Biochemist: How does a small helical binder grip a surface where threonine hydroxyls, exposed backbone and charged side chains sit among small hydrophobic patches? Polar groups that give up water need new partners.

Structural biologist: That is the problem on this target, a transcriptional regulator from Actinomycetes. Every structure we discuss is computed, and every gain, loss or lack of effect is an estimate rather than a measurement.

Biochemist: The target sequence is: MSENRTVTQAETTPLRRQPVQQRSAKRVERMLDASAELLDEVGYEGLTTTLIAKRAGVAVGSLYQFFPDKRAVVQALTQRNLERFVTAVNERLETLDASNWWDIVDSLLDIYLVMHREAPGFSKVHFGDVVDPQLLDERRTNNRVIVDALAELISAQVRLSKEEIVLPISIAVEAADGLLDHAFRLDPHGDPTVIDEAKTMIKCYLAERFGE

The starting 67-residue minibinder is: MSKELIREIAEILAEAELAEYNGDFKKQPELFEEYQELVEEYGVSEGTEDAIIALAIALFEFEKDNQ

Backbone model:
């Protein structure tokens, strides 16, 4: 029996009210797309809900029905980023012939790098865990989803329990966020030397913690 | 709808935008609620709201640059 070990998607949404129709869901997607584009243009500090409404082509009141302020919009965007990351990871794992735990970690890092390069707004907010303390309160949940999924996948490879490796993996995720963010500040496509150093640092640390 | 009223509504929206830019998430929703009440009271059409939004953004940019 072959089990799909997939990254669990977070199902919560920061919407003030659920979309009641297909048209409402499409408006929410337009607002998230607009915010993603605006983040690349004006940064989080320059983002406003009025700018989002204009870019999305929606009434200000329509935006407010779903999002009381830009923090709620960005929380919804980071949730969508996580869902897209989880989808990409699950697709990669279907074809990955992983022989060890590093093949899994390296693959996730590569997907993260692709999102940095190609997903609008991603370089400014990632999954919400690194940018704004106000985004962090609920938002440790997004990185926790990744940490828990990795711990489950890796525990099968290293013959350690999830509970034994969750902390080292959590530290590695936080380190990756910071080091890769640094790489992208140096070069819009990510400084390859810094990326290589980040991968080496993470690999060495986790190897030590996994008793290798 | 008069130009004066459009400007007054746009000024409220611009102030909400400035509050949001400054991280004042207590003031912003109060101003936004005031904006919505006026939009409902005067039956602001989608096209008129587009004009209000454009003016509010311009007013916000002016105020931001002069802080």
């Amino acid at each position: 029996m072959s089990e799909n070990r997939t990254v669990t998607q977070a199902e919560t949404t920061p919407l003030r009210r659920q979309p009641v129709q297909q048209r409402s869901a499409k408006r929410v997607e337009r607002m998230l797309d607009a915010s993603a584009e605006l983040l690349d243009e004006v940064g989080y500090e320059g983002l406003t809900t009025t700018l989002i409404a204009k870019r999305a082509g929606v009434a200000v009141g329509s935006l407010y029905q779903f999002f009381p302020d830009k923090r709620a919009v960005v929380q919804a965007l980071t949730q969508r980023n996580l869902e897209r990351f989880v989808t990409a990871v699950n697709e990669r794992l279907e074809t990955l012939d992983a022989s060890n735990w590093w093949d899994i970690v390296d693959s996730l890092l590569d997907i993260y790098l692709v999102m940095h390069r190609e997903a609008p707004g991603f370089s400014k907010v990632h999954f919400g865990d690194v940018v704004d303390p106000q985004l962090l309160d609920e938002r440790r949940t997004n990185n926790r989803v990744i940490v828990d999924a990795l711990a489950e996948l890796i525990s099968a490879q290293v013959r350690l329990s999830k509970e034994e490796i969750v902390l080292p993996i959590s530290i590695a995720v936080e380190a990756a966020d910071g080091l890769l963010d640094h790489a992208f500040r140096l070069d819009p496509h990510g400084d390859p030397t810094v990326i290589d150093e980040a991968k080496t640092m993470i690999k060495c640390y986790l190897a030590e913690r996994f008793g290798e | 709808m008069s130009k004066e009223l459009i400007r007054e509504i746009a000024e409220i929206l611009a102030e909400a935008e400035l509050a949001e830019y400054n991280g004042d998430f207590k003031k912003q929703p109060e101003l936004f609620e005031e904006y919505q009440e006026l939009v409902e009271e005067y039956g602001v059409s989608e096209g008129t709201e587009d004009a209000i939004i454009a003016l509010a953004i311009a007013l916000f940019e002016f105020e931001k640059d002069n802080q």

How do they meet?

Structural biologist: The binder's first helix lies against target residues Glu45 to Thr50. Its second faces the target's Val60, Tyr64 and Asp69 to Arg71, and its third reaches Thr48 to Lys54 and the Val60 region. Each round makes substitutions in the template, the best binder so far, and is judged against it.

Biochemist: Round one changes Glu20 to Tyr and Phe32 to Tyr. What happens?

Structural biologist: The pair is predicted to be strongly deleterious. In the template, Glu20 hydrogen-bonds to the target's Thr49 and to the backbone of Thr49 and Lys70, while Phe32 rests on target Val60 and Tyr64. The variant has no reliable pose. A bulky phenol probably cannot reproduce the carboxylate's bonds, though either substitution could contribute.

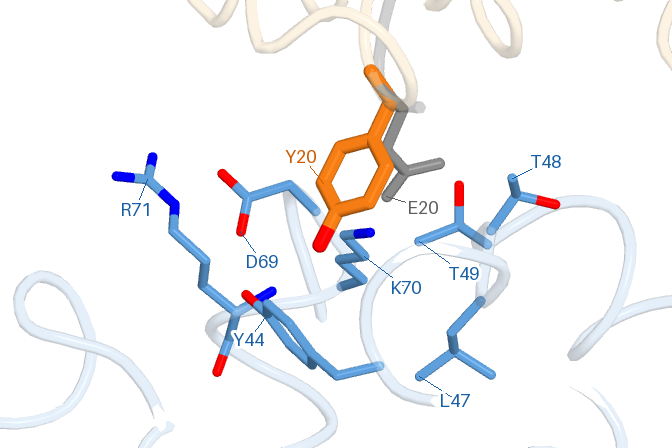
Glu20 to Tyr, overlaid on the template pose near target Thr48, Thr49 and Lys70, with the old side chain gray, the new one orange and target residues blue. Throughout, dashed lines are the polar contacts of just the one model drawn; the text counts only contacts that most of the models share.

Biochemist: What about Gln28 to His with Ile53 to Val?

Structural biologist: Together they are predicted to improve binding, and both enter the template. On helix two, Gln28 only grazes the target, whereas His28 packs against target Tyr64 and hydrogen-bonds to it. An imidazole offers both a flat face and polar nitrogens, which may suit a tyrosine. On helix three, the smaller Val53 keeps target Lys54 but loses Val60. The binder's Leu13 and Glu49 also give up some packing. His28 is a plausible source of the gain, but it is not isolated.

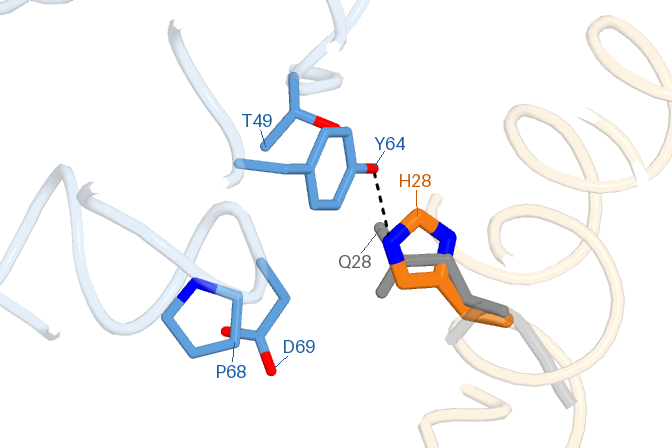
Gln28 to His, with target Thr49, Tyr64, Pro68 and Asp69.

Biochemist: And Glu17 to Asp with Phe60 to Trp?

Structural biologist: That is predicted to impair binding severely. The template's Glu17 hydrogen-bonds to target Thr48 and packs on Thr48 and Thr50; its Phe60 also leans on Thr48. One side chain shortens while the other grows beside the same threonine, and with no dependable pose I cannot separate their effects.

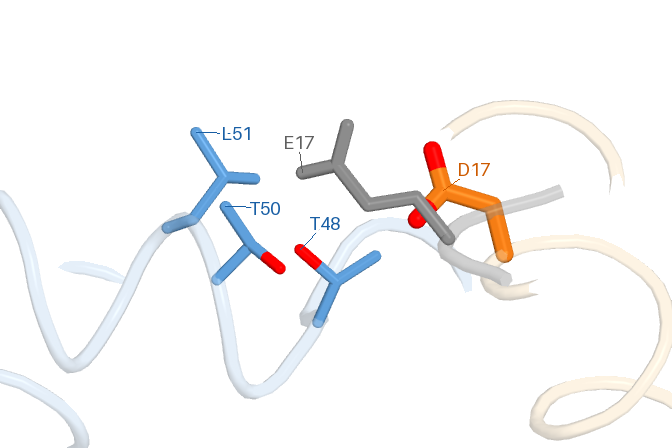
Glu17 to Asp, overlaid on the template pose beside target Thr48, Thr50 and Leu51.

Biochemist: How do Phe25 to Ala, Ile57 to Thr and Phe60 to Leu fare?

Structural biologist: They are predicted to be highly deleterious. Phe25 lies against the target's Asp69 and Arg71, Ile57 against its Thr50, Leu51 and Lys54, and Phe60 against its Thr48. All three replacements shed nonpolar surface, which may be why no convincing complex emerges.

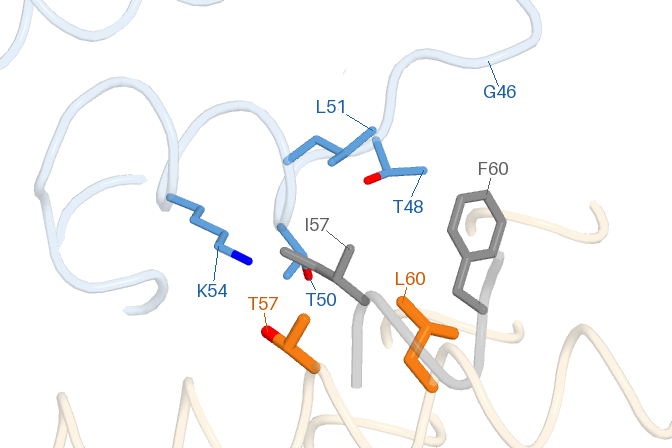
Ile57 to Thr and Phe60 to Leu, with target Thr48, Thr50, Leu51 and Lys54.

Biochemist: Take Glu20 to Gln, Phe25 to Leu and Gln36 to Asp.

Structural biologist: Binding is predicted to be much impaired, and the binder shifts. Gln20 keeps hydrogen bonds to target Thr49 and the Lys70 backbone but loses the Thr49 backbone. Leu25 makes no lasting contact, and binder Tyr21 leaves target Glu45 and Gly46. Asp36 now bonds to the target's Gly61 backbone, which Gln36 only brushes, and binder Asp50 forms a salt bridge with target Lys54. These gains apparently do not repay the losses.

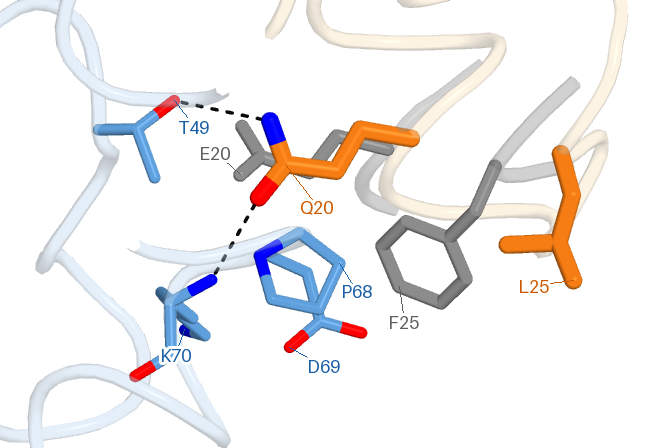
Glu20 to Gln and Phe25 to Leu, with the old binder laid onto the new pose near target Thr49, Asp69 and Lys70.

Biochemist: Suppose Glu17 goes to Tyr and Phe25 to Trp.

Structural biologist: A large deleterious effect is predicted. Tyrosine replaces the carboxylate bonded to target Thr48, and an indole replaces the smaller ring against target Asp69 and Arg71. Crowding is possible at either spot, but the placement is too uncertain to show it.

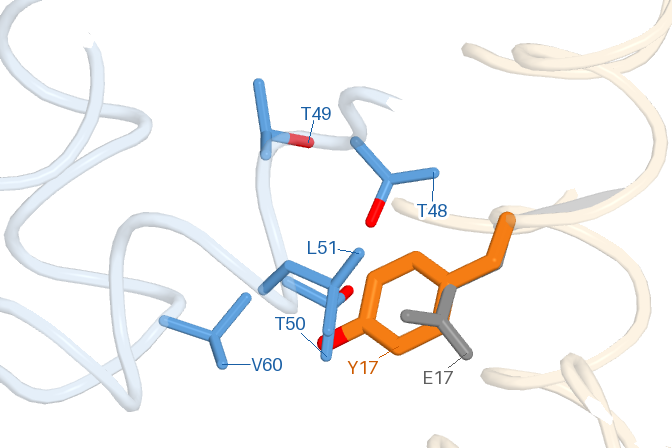
Glu17 to Tyr, overlaid on the template pose near target Thr48, Thr50 and Leu51.

Biochemist: What comes of His28 to Leu, Glu49 to Asn and Phe60 to Ser?

Structural biologist: The set is predicted to impair binding greatly, and no trustworthy pose results. Leucine cannot supply His28's hydrogen bond to target Tyr64, and serine offers little to cover target Thr48. The binder's Glu49 hardly reaches the target in this template, so its contacts explain little.

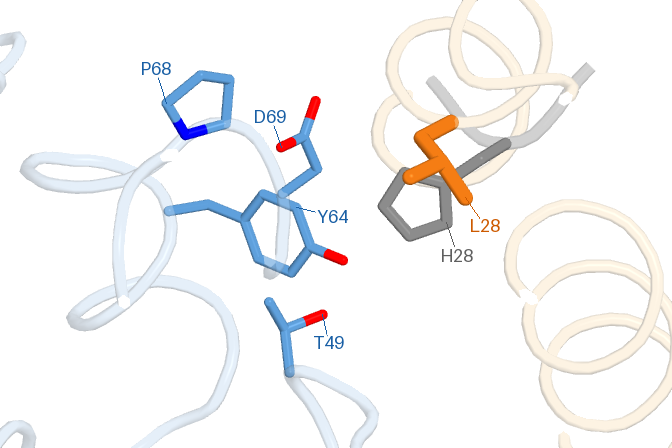
His28 to Leu, overlaid on the template pose near target Tyr64, Pro68 and Asp69.

Biochemist: And Glu49 to Ile with Ile57 to Val?

Structural biologist: Those too are predicted to be strongly deleterious, leaving the binding mode unresolved. Valine is a methylene smaller and may fit less snugly against the target's Thr50, Leu51 and Lys54. Isoleucine removes a charge near target Val60. The old contacts do not account for so large an effect.

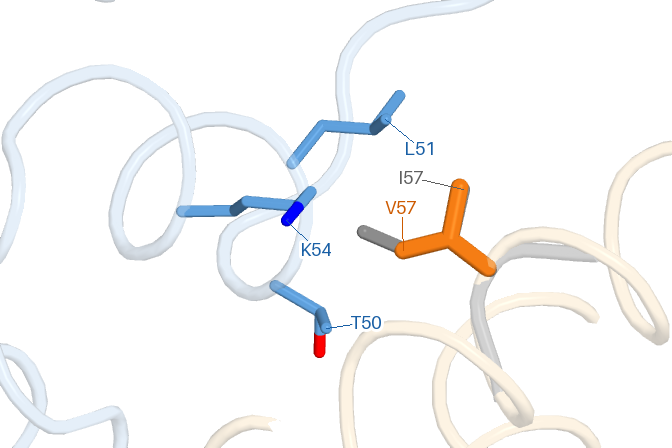
Ile57 to Val, overlaid on the template pose against target Thr50, Leu51 and Lys54.

Biochemist: How about Glu20 to Lys and Glu61 to Gln?

Structural biologist: Severe impairment is predicted, with no credible pose. Binder Glu61 has no persistent target contact, so suspicion falls on position 20. Lysine cannot accept hydrogen bonds as glutamate does, and it brings positive charge toward the target's Lys70.

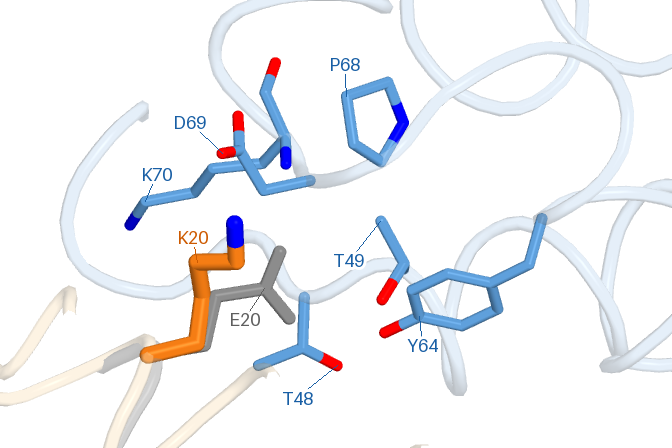
Glu20 to Lys, overlaid on the template pose near target Thr49, Asp69 and Lys70.

Biochemist: Now Glu17 to Gln, Glu20 to Phe and Glu61 to Tyr.

Structural biologist: This combination is predicted to be very deleterious. Both helix-one carboxylates facing the target's threonines disappear. Gln17 could still hydrogen-bond, but the Phe20 ring cannot take over the bonds to target Thr49 and Lys70. Position 61 has no steady contact to lose. The reasoning rests on the template, since the variant cannot be placed reliably.

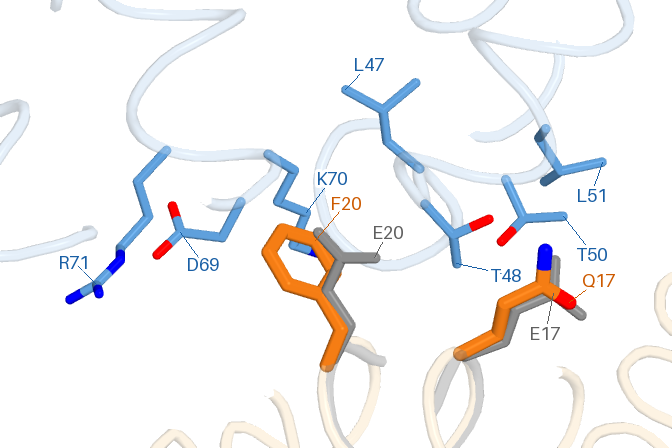
Glu20 to Phe and Glu17 to Gln, overlaid on the template pose near target Thr48, Thr50 and Lys70.

Biochemist: What do Glu17 to Leu and Glu49 to Arg do?

Structural biologist: They are predicted to impair binding heavily. Leucine gives the target's Thr48 and Thr50 hydroxyls no partner, and arginine reverses the charge where helix three skirts target Ala59 to Gly61. Either might underlie the lack of a clear pose.

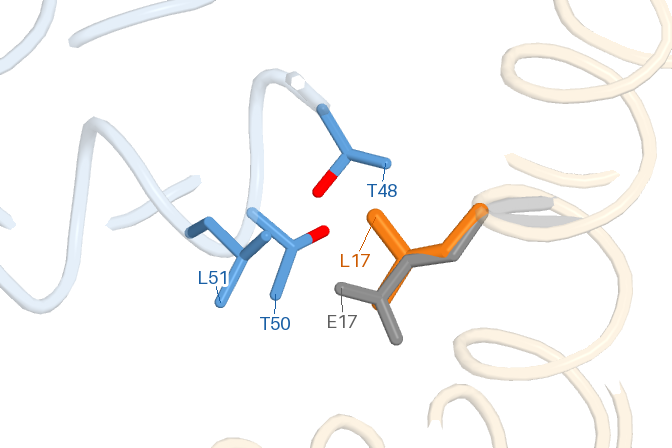
Glu17 to Leu, overlaid on the template pose beside target Thr48, Thr50 and Leu51.

Biochemist: And Glu17 to Asp paired with Phe25 to Leu?

Structural biologist: The prediction is strongly deleterious, without a settled pose. Aspartate keeps the charge near target Thr48 with less reach. Leucine removes the flat ring against target Asp69 and Arg71, and it failed to hold that contact in round five. That makes Leu25 a suspect, though unproven.

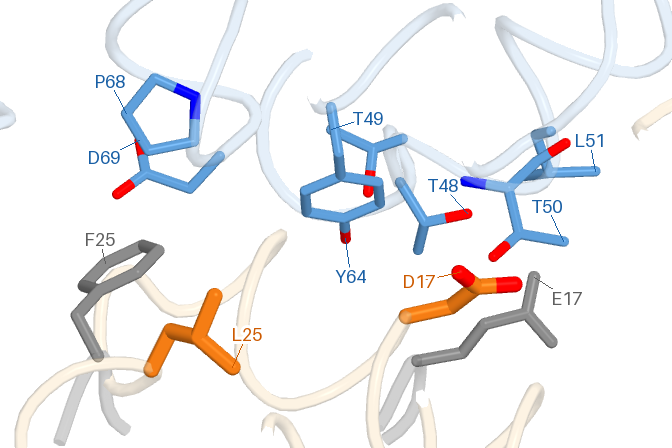
Glu17 to Asp and Phe25 to Leu, overlaid on the template pose near target Thr48, Thr50 and Asp69.

Biochemist: Consider Glu20 to Gln, His28 to Gln and Val53 to Ile.

Structural biologist: Binding is predicted to be far poorer. Gln20 retains target Thr48 and Thr49 but lets go of Lys70. Gln28 still hydrogen-bonds to target Tyr64, without the ring's packing. Ile53 adds target Thr50 and Val60 to Lys54, evidently not enough. The last two substitutions restore starting residues, so relative to the start only Gln20 differs, which suggests that an amide is a poor stand-in for that carboxylate.

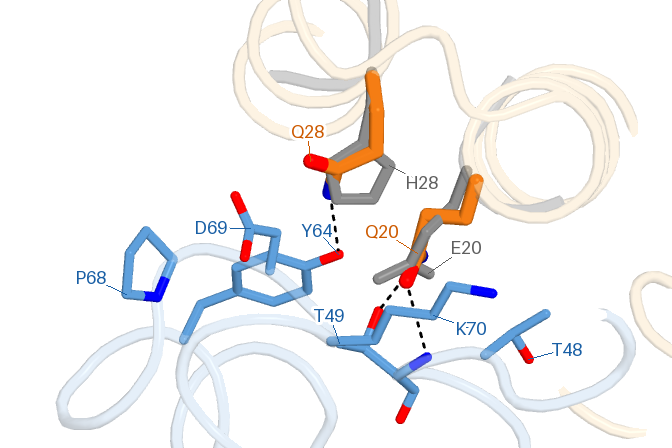
Glu20 to Gln and His28 to Gln, with target Thr49, Tyr64 and Lys70.

Biochemist: What of Glu49 to Arg with Phe60 to Ile?

Structural biologist: They are predicted to be markedly deleterious, and the complex is ill-defined. Isoleucine stays hydrophobic, but its branched shape may cover target Thr48 less well than a ring. The charge reversal at binder position 49 could matter too.

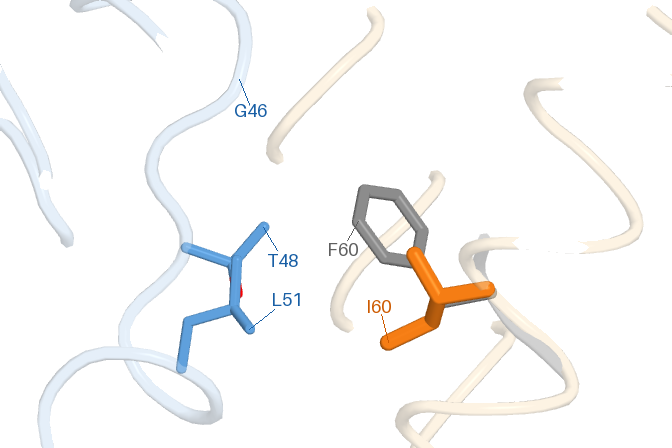
Phe60 to Ile, overlaid on the template pose near target Gly46, Thr48 and Leu51.

Biochemist: And Glu20 to Asp with Val53 to Tyr?

Structural biologist: The pair is predicted to impair binding sharply. Aspartate may be too short to span the target's Thr49 and Lys70 backbone, while tyrosine puts a large ring where valine meets target Lys54. No firm pose is available to distinguish these explanations.

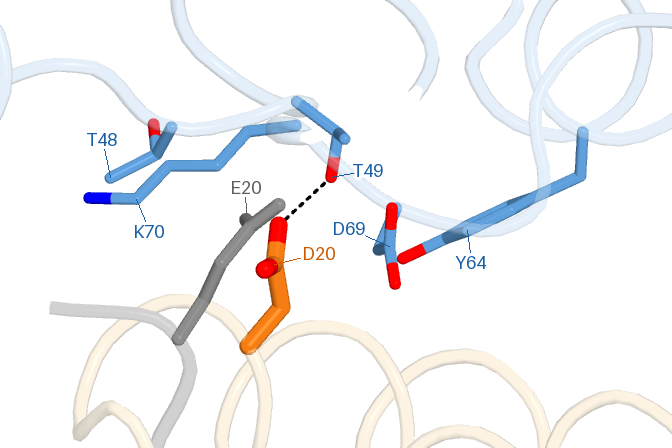
Glu20 to Asp, with target Thr48, Thr49 and Lys70.

Biochemist: How do Glu17 to Asp, Pro29 to Ser and Phe32 to Ala turn out?

Structural biologist: They are predicted to be beneficial, and all three join the template. Asp17 still packs on target Thr48 and Thr50, but its hydrogen bond moves from Thr48 to Thr50. Position 29 has no stable contact before or after. Ala32 keeps target Tyr64 and releases Val60. Meanwhile binder Gln36 settles against Tyr64, and binder Glu49 packs on Val60 and bonds to its backbone. Removing the ring may let these neighbours approach, although no substitution can be credited alone. Asp17 is evidently acceptable here, which points toward its partners in rounds three and twelve.

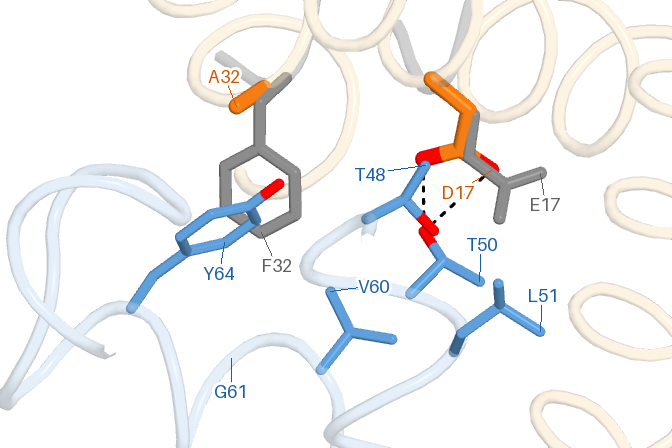
Glu17 to Asp and Phe32 to Ala, with target Thr48, Thr50, Val60 and Tyr64.

Biochemist: What about Tyr21 to Ala, Phe25 to Ile and Glu49 to Pro?

Structural biologist: These are predicted to be severely deleterious, with no assured pose. They remove the rings lying against target Glu45 and Gly46 and against Asp69 to Arg71. Proline also cannot reproduce glutamate's bond to the target's Val60 backbone, and may disturb helix three.

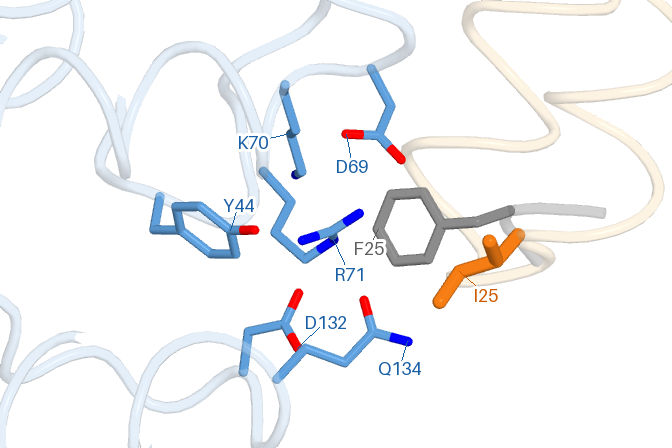
Phe25 to Ile, with target Asp69, Lys70 and Arg71.

Biochemist: And Glu20 to Ile, Tyr21 to Leu and Glu49 to Leu?

Structural biologist: A large impairment of binding is predicted, and the pose is again doubtful. Aliphatic side chains replace both glutamates that bond to target backbone, at Thr49, Lys70 and Val60, and Leu21 offers no flat face to target Gly46. Hydrophobic surface seems unable to replace those interactions.

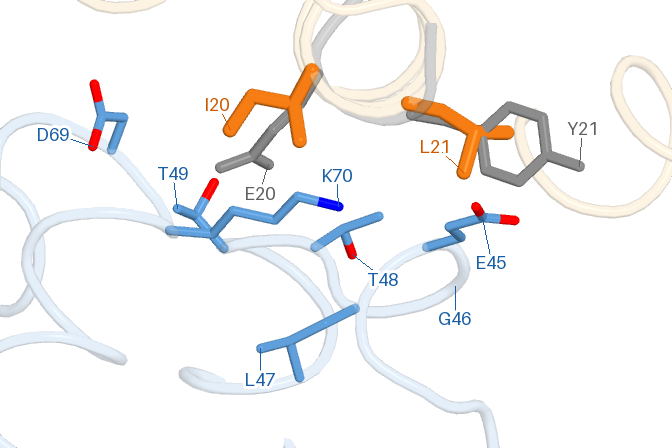
Glu20 to Ile and Tyr21 to Leu, with target Glu45, Gly46, Thr49 and Lys70.

Biochemist: Which design comes out best overall?

Structural biologist: The template from round sixteen, carrying Asp17, His28, Ser29, Ala32 and Val53. It is predicted to bind far better than the start, with a confidently modelled interface.

Its sequence is: MSKELIREIAEILAEADLAEYNGDFKKHSELAEEYQELVEEYGVSEGTEDAIVALAIALFEFEKDNQ

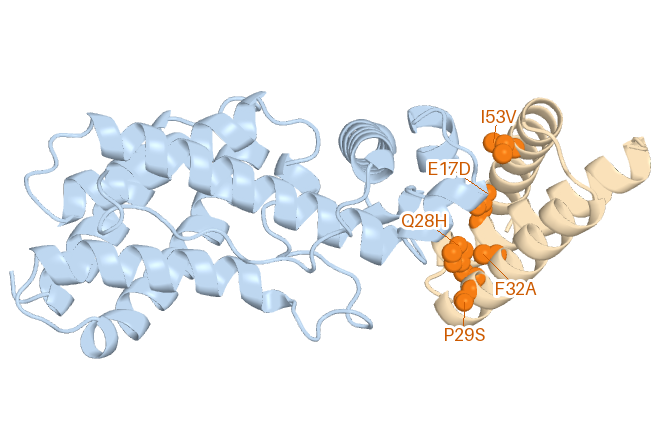
The whole final complex, with the target pale blue, the binder pale orange and side chains that differ from the start as orange spheres.

Biochemist: So what does this target want from a binder?

Structural biologist: The predictions favor glutamate at binder position 20, bridging target Thr49 and the Lys70 backbone, and a carboxylate at 17 beside target Thr48 and Thr50. They favor aromatic rings around that polar centre: Tyr21 on target Glu45 and Gly46, Phe25 on Asp69 to Arg71, and Phe60 on Thr48. Ile57 and Val53 supply aliphatic packing along the target's Thr50, Leu51 and Lys54. Near target Tyr64 and Val60, the preferred combination is His28, a small residue at 32 and Glu49 reaching the backbone.

They disfavor changing the length or charge of Glu20, putting hydrophobic or bulky residues at 17, replacing Phe25, Phe60 or Glu49, and trimming Ile57. Since the substitutions always come in groups, each preference is an inference, with the most support at positions 20, 25 and 60.